# Antibody Fv variants against ApaG

Target, protein ApaG from Pseudomonadota: MTVTNSKIPEIEIVTVTDYVPQQSDPKNKRFVFYYTITIRNHSPIACQLMSRHWVIIDANRKVEEIYGEGVIGEQPVIAPGGEYQYSSGAVLETEIGTMEGRYFMIVSDASTTDEFEIPIPKFTLTVPRVLH

Starting Fv (heavy chain H:, light chain L:, each numbered sequentially; target residues carry no prefix): VH: QVQLVQSGAEVKKPGASVKVSCKASGYTFTDHFINWVRQAPGQGLEWMGWINPDDDYTDYAQKVQGRVTMTADTSTSTAYMDLRSLRSDDTAVYYCARQINSYSSQAFDVWGQGTTVTVSS VL: DIVMTQTPLSLSVTPGQPASISCKSSQSLEDFLGDLILYWYLQKPGQPPQLLIYEADKRASGVPDRFSGSGSGTDFTLKISRVEAEDVGIYYCMQFSIHSYTFGQGTKVEIK

Every structure and binding verdict below came from computation, and none from experiment.

## Candidate 1: L:p.Ile37Leu

L:p.Ile37Leu, in CDR-L1, was superior to the starting design by the score. The isoleucine had no consistent contact with the target, whereas leucine lightly brushed Gln23 and Tyr34. In CDR-L3, L:His99 gained hydrogen bonds to the Tyr19 backbone and, through its own backbone, to Gln22, while L:Ile98 lost contact with Val20. Moving the side chain's branch point may have helped the neighbouring loops settle. This candidate became the baseline.

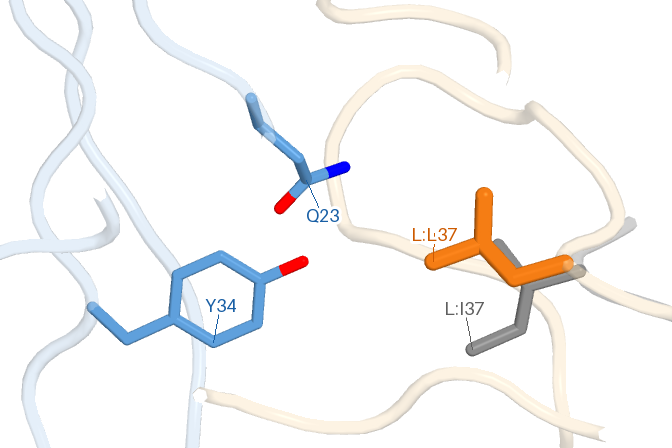
L:p.Ile37Leu beside Gln23 and Tyr34, with the old side chain gray, the new one orange and target residues blue. Throughout, dashed lines are the polar contacts of just the one model drawn; the description keeps to bonds found in a majority of the models.

## Candidate 2: H:p.Trp50Tyr

With H:p.Trp50Tyr in CDR-H2, predicted affinity was essentially unchanged. Tryptophan had rested against Pro21 and Gln22 in a short target helix, and the smaller tyrosine reached only Gln22. The Pro21 contact therefore seemed dispensable at this position. The baseline kept tryptophan.

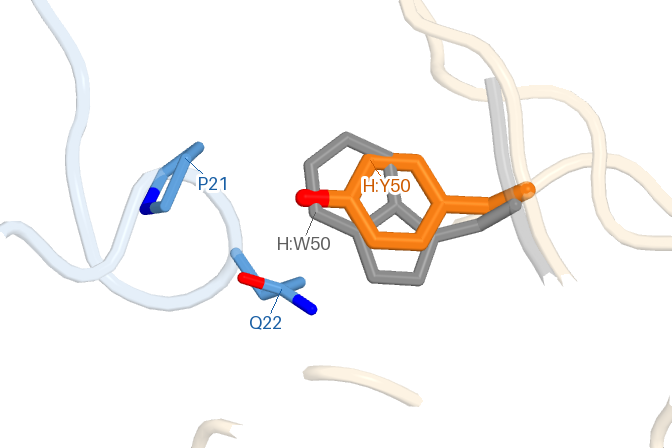
H:p.Trp50Tyr with target residues Pro21 and Gln22.

## Candidate 3: H:p.Trp50Lys

H:p.Trp50Lys made the Fv far less likely to bind, by the model. The complex could no longer be predicted reliably, so the lysine's contacts were unknown. A flexible, charged side chain was probably a poor substitute for the broad ring that had covered Pro21 and Gln22. The change was dropped.

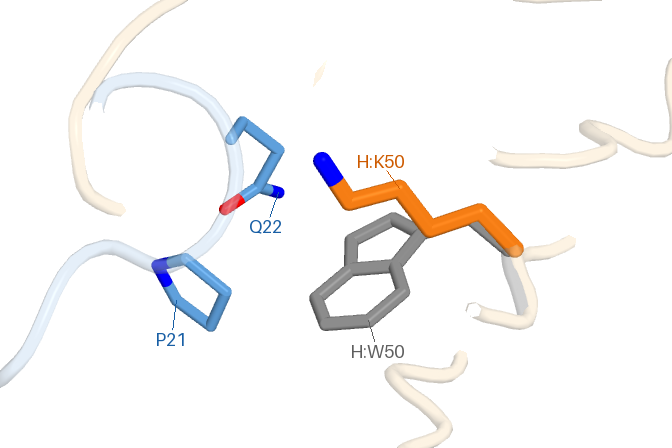
H:p.Trp50Lys laid onto the baseline pose, beside Pro21 and Gln22.

## Candidate 4: H:p.Trp50Leu

H:p.Trp50Leu came out about level with the baseline by the score. Like tyrosine, leucine held Gln22 and gave up Pro21. Elsewhere, L:Ile98 lost contact with Asp18. Together, the substitutions suggested that H:50 needed uncharged bulk, though not necessarily a ring. The baseline stood.

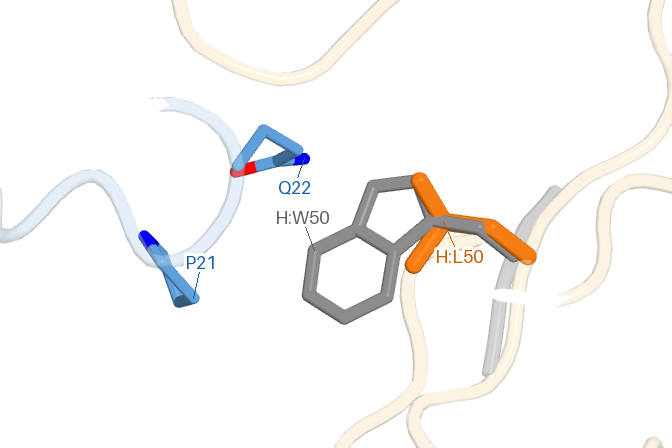
H:p.Trp50Leu next to Pro21 and Gln22.

## Candidate 5: H:p.Trp50Ile + H:p.Gln99Tyr + L:p.His99Tyr

Predicted affinity was far lower for H:p.Trp50Ile + H:p.Gln99Tyr + L:p.His99Tyr. In the baseline, all the replaced residues had met Gln22, from CDR-H2, CDR-H3 and CDR-L3 respectively, and L:His99 had also bonded to the Tyr19 backbone. The variant had no dependable placement on the target. The larger tyrosines may have crowded the space around Gln22, but no single change could be blamed. None was kept.

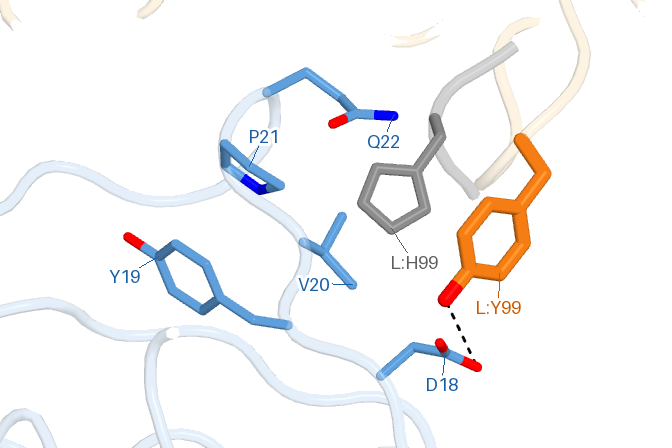
L:p.His99Tyr with the target stretch from Asp18 to Gln22.

## Candidate 6: H:p.Gln106Asp

The CDR-H3 change H:p.Gln106Asp was far inferior by the score. Glutamine had hydrogen-bonded to the Gln22 backbone and lain against Gln22 and Gln23. Aspartate only grazed them, and the backbone bond from L:His99 to Gln22 also disappeared. Aspartate is shorter and lacks glutamine's amide donor, which plausibly explained the loss. Glutamine stayed.

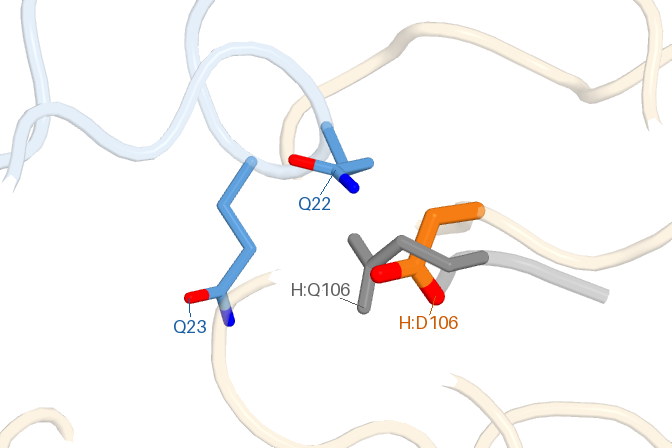
H:p.Gln106Asp beside Gln22 and Gln23.

## Candidate 7: L:p.Leu36Lys

L:p.Leu36Lys left the Fv about as likely to bind as the baseline, by the model. Neither side chain at this CDR-L1 position made lasting contact with the target, which probably explained why the new charge was tolerated. The change was not carried forward.

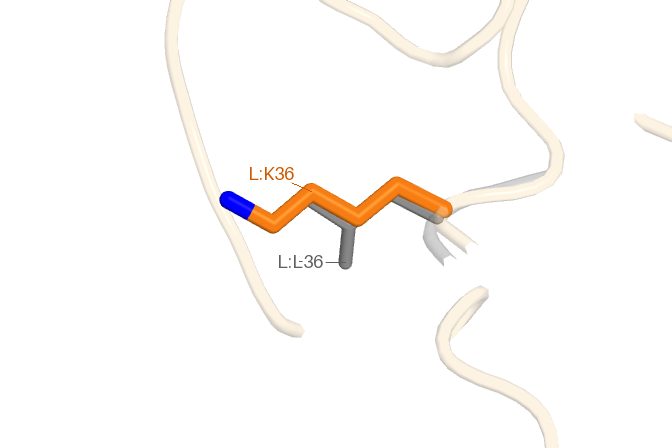
L:p.Leu36Lys, with no target residue near enough to be drawn.

## Candidate 8: H:p.Phe33Leu + L:p.Leu37Asn + L:p.Phe96Asn

Combining H:p.Phe33Leu + L:p.Leu37Asn + L:p.Phe96Asn gave much lower predicted affinity. H:Phe33 in CDR-H1 had covered Pro21 and Gln22, L:Phe96 in CDR-L3 had pressed against Val20, Gln22 and Gln23, and L:Leu37 had skimmed Gln23 and Tyr34. The new complex was too uncertain to read. Stripping nonpolar surface from around the helix was a likely cause, although the individual effects could not be separated. The baseline was retained.

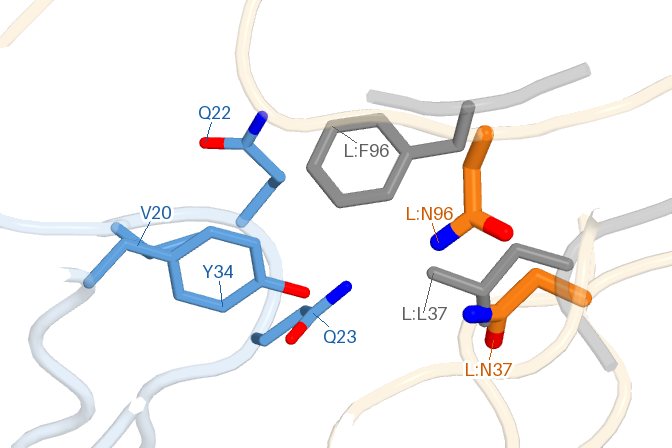
L:p.Phe96Asn and L:p.Leu37Asn with Val20, Gln22, Gln23 and Tyr34.

## Candidate 9: H:p.Trp50Leu + L:p.Leu33Phe + L:p.His99Asp

By the model, H:p.Trp50Leu + L:p.Leu33Phe + L:p.His99Asp was far less likely to bind. No trustworthy binding geometry emerged. Because H:p.Trp50Leu had been neutral alone, suspicion fell on the light-chain changes or on the combination. L:Leu33 in CDR-L1 had sat against Val91, where a ring might not fit. Aspartate at L:99 may have forfeited the bond to Tyr19 and repelled the nearby Asp18. The set was discarded.

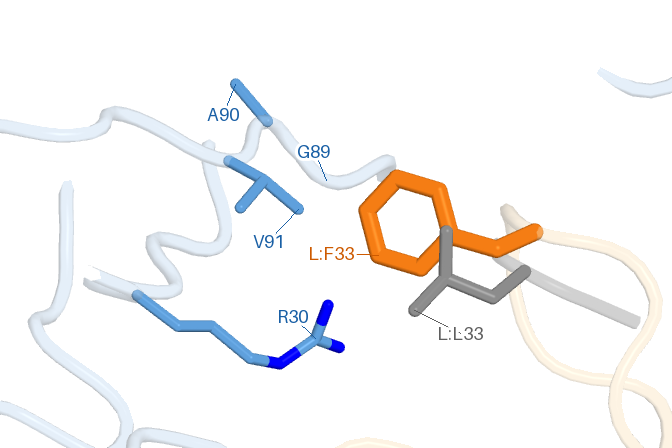
L:p.Leu33Phe near Arg30, Gly89, Ala90 and Val91.

## Candidate 10: H:p.Tyr57Phe + H:p.Tyr103Thr + L:p.Asp35Asn

Predicted affinity was higher with H:p.Tyr57Phe + H:p.Tyr103Thr + L:p.Asp35Asn. In CDR-H2, H:Tyr57 had only brushed Pro128 and Arg129, while phenylalanine settled against Val130. In CDR-H3, H:Thr103 kept the tyrosine's contact with Arg30 and added Gln23. In CDR-L1, L:Asn35 just reached Gln23, where aspartate had made no stable contact.

Elsewhere, L:Ile98 regained Val20. The salt bridge from H:Asp31 to Lys27 was lost, as were the H:Gln106 contact with Gln23 and the L:His99 bond to Tyr19. Better nonpolar packing and the removal of a negative charge may have outweighed these losses, but no change was tested alone. All three entered the baseline.

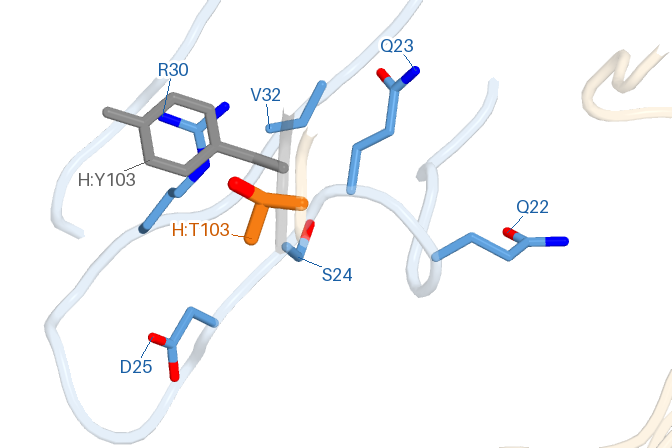
H:p.Tyr103Thr with Gln22 to Asp25, Arg30 and Val32.

## Candidate 11: L:p.Asp31Met

L:p.Asp31Met, in CDR-L1, proved far inferior to the new baseline by the score. Aspartate had hydrogen-bonded to Gln23, and the methionine variant could not be positioned with any certainty. A longer, nonpolar side chain presumably could not replace the carboxylate as a partner for Gln23. Aspartate was kept.

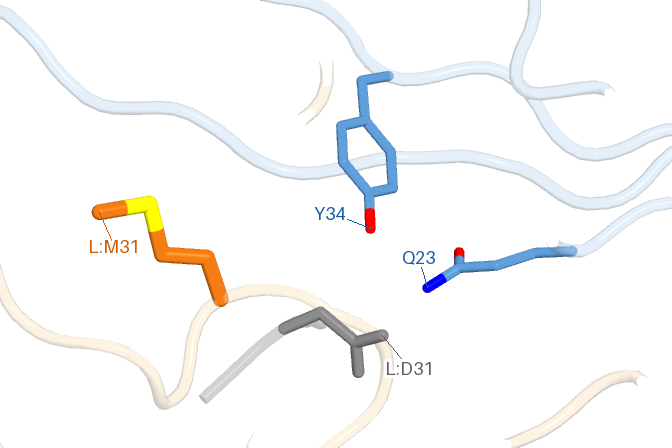
L:p.Asp31Met laid onto the baseline pose, beside Gln23 and Tyr34.

## Candidate 12: H:p.Gln99Ala

H:p.Gln99Ala made little difference to predicted affinity. This CDR-H3 glutamine had only a glancing contact with Gln22 in the current baseline, and alanine had no persistent one. H:Asp31 recovered its salt bridge to Lys27, while H:Thr103 lost Gln23. The glutamine side chain appeared to contribute little, and the baseline was left as it was.

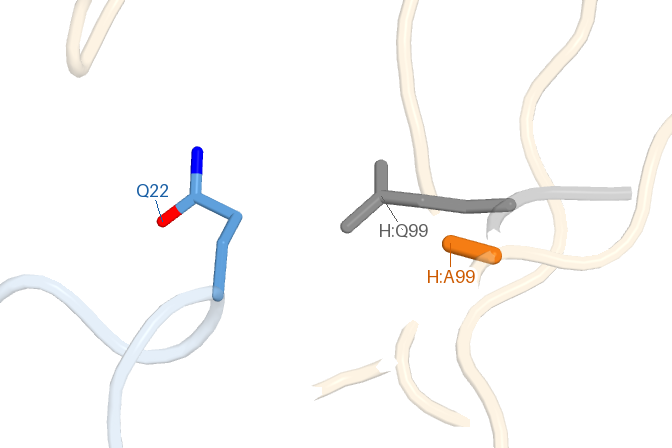
H:p.Gln99Ala near Gln22.

## Candidate 13: H:p.Thr103Asp

With H:p.Thr103Asp, binding became much less likely, by the model. Threonine had lain against Gln23 and Arg30. Aspartate might have been expected to pair with that arginine, yet no credible complex was obtained. Since both tyrosine and threonine had been accommodated, charge seemed a likelier problem than size, perhaps through the cost of burying it or through repulsion from Asp25. The change was rejected.

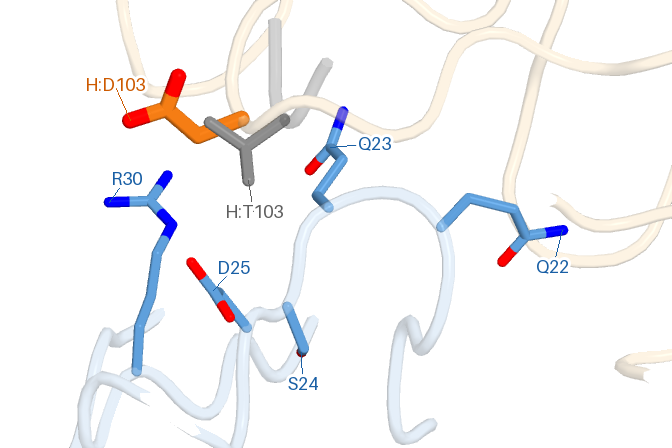
H:p.Thr103Asp laid onto the baseline pose, with Gln22 to Asp25 and Arg30.

## Candidate 14: H:p.Gln106Thr

H:p.Gln106Thr was inferior by the score. Threonine rested on Gln22 just as glutamine had. H:Thr103 traded its packing against Gln23 for a backbone hydrogen bond to it, H:Phe57 gained Pro128, and the salt bridge from H:Asp31 to Lys27 returned. These contacts did not explain the decline, though this result and the one for aspartate at H:106 suggested that glutamine's length or amide mattered. The baseline remained.

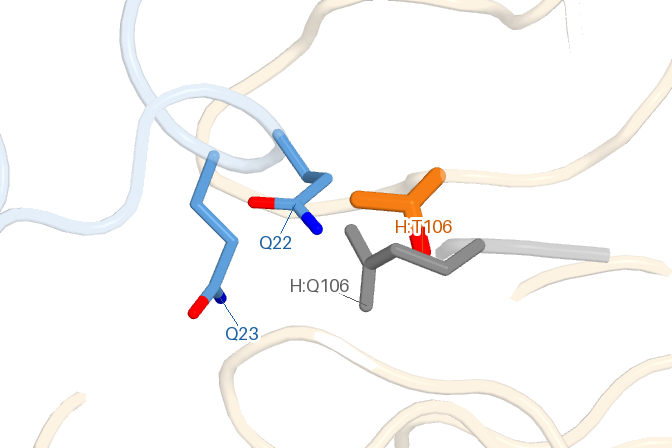
H:p.Gln106Thr beside Gln22 and Gln23.

## Candidate 15: L:p.Ile98Pro

The CDR-L3 change L:p.Ile98Pro gave higher predicted affinity. Proline met the same residues as isoleucine: Asp18, Val20 and Tyr34. The gains lay elsewhere, as L:Asp31 now leaned on Tyr34 and hydrogen-bonded to it, and L:Tyr101 bonded to Gln22. Proline restricts the backbone, so it may have held the loop in a shape that positioned these neighbours better. The change was adopted.

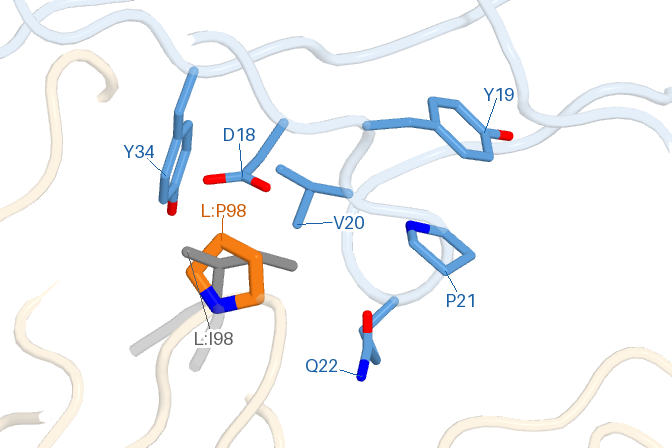
L:p.Ile98Pro with Asp18 to Gln22 and Tyr34.

## Final design

Candidate 15 was the best overall and far superior to the start by the score, with a confidently predicted interface. It carried H:p.Tyr57Phe + H:p.Tyr103Thr + L:p.Asp35Asn + L:p.Ile37Leu + L:p.Ile98Pro.

Final sequences: VH: QVQLVQSGAEVKKPGASVKVSCKASGYTFTDHFINWVRQAPGQGLEWMGWINPDDDFTDYAQKVQGRVTMTADTSTSTAYMDLRSLRSDDTAVYYCARQINSTSSQAFDVWGQGTTVTVSS VL: DIVMTQTPLSLSVTPGQPASISCKSSQSLEDFLGNLLLYWYLQKPGQPPQLLIYEADKRASGVPDRFSGSGSGTDFTLKISRVEAEDVGIYYCMQFSPHSYTFGQGTKVEIK

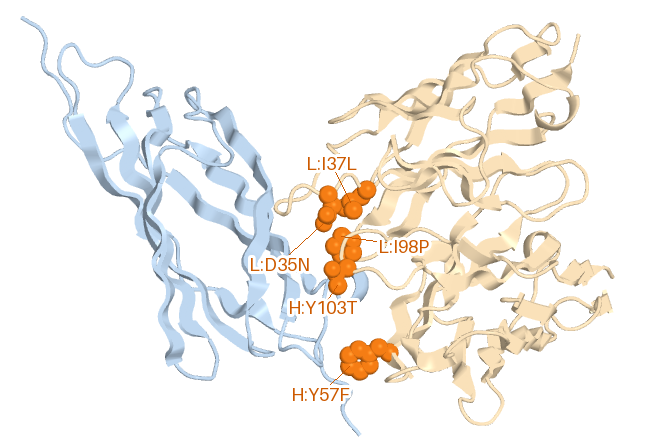
The whole final complex, with the target pale blue, the binder pale orange and side chains that differ from the start as orange spheres.

## What the predictions favored against ApaG

The predictions favored a binder that enclosed the Pro21–Gln23 helix with bulky, uncharged side chains. H:Phe33, H:Trp50 and L:Phe96 did this, and tyrosine or leucine served about equally well at H:50. On the adjoining strands, L:Phe32 covered Val32, Tyr34 and Ser88 to Val91, although it was never varied. Proline at L:98 and leucine at L:37 were each preferred to isoleucine, apparently through their effects on neighbouring residues.

The helix glutamines also called for polar partners: aspartate at L:31 for Gln23 and nearby Tyr34, and glutamine at H:106 for Gln22. In the final model, L:Tyr101 bonded to Gln22 and L:His99 to Asp18, while a neutral threonine at H:103 lay against Gln23.

The predictions argued against lysine at H:50, aspartate at H:103, shorter side chains at H:106 and methionine at L:31. They also disfavored the combined replacements that removed L:His99, or H:Phe33 together with L:Phe96. L:36 and H:99 tolerated the single changes tried, and the salt bridge to Lys27 was not needed for the highest predicted affinity.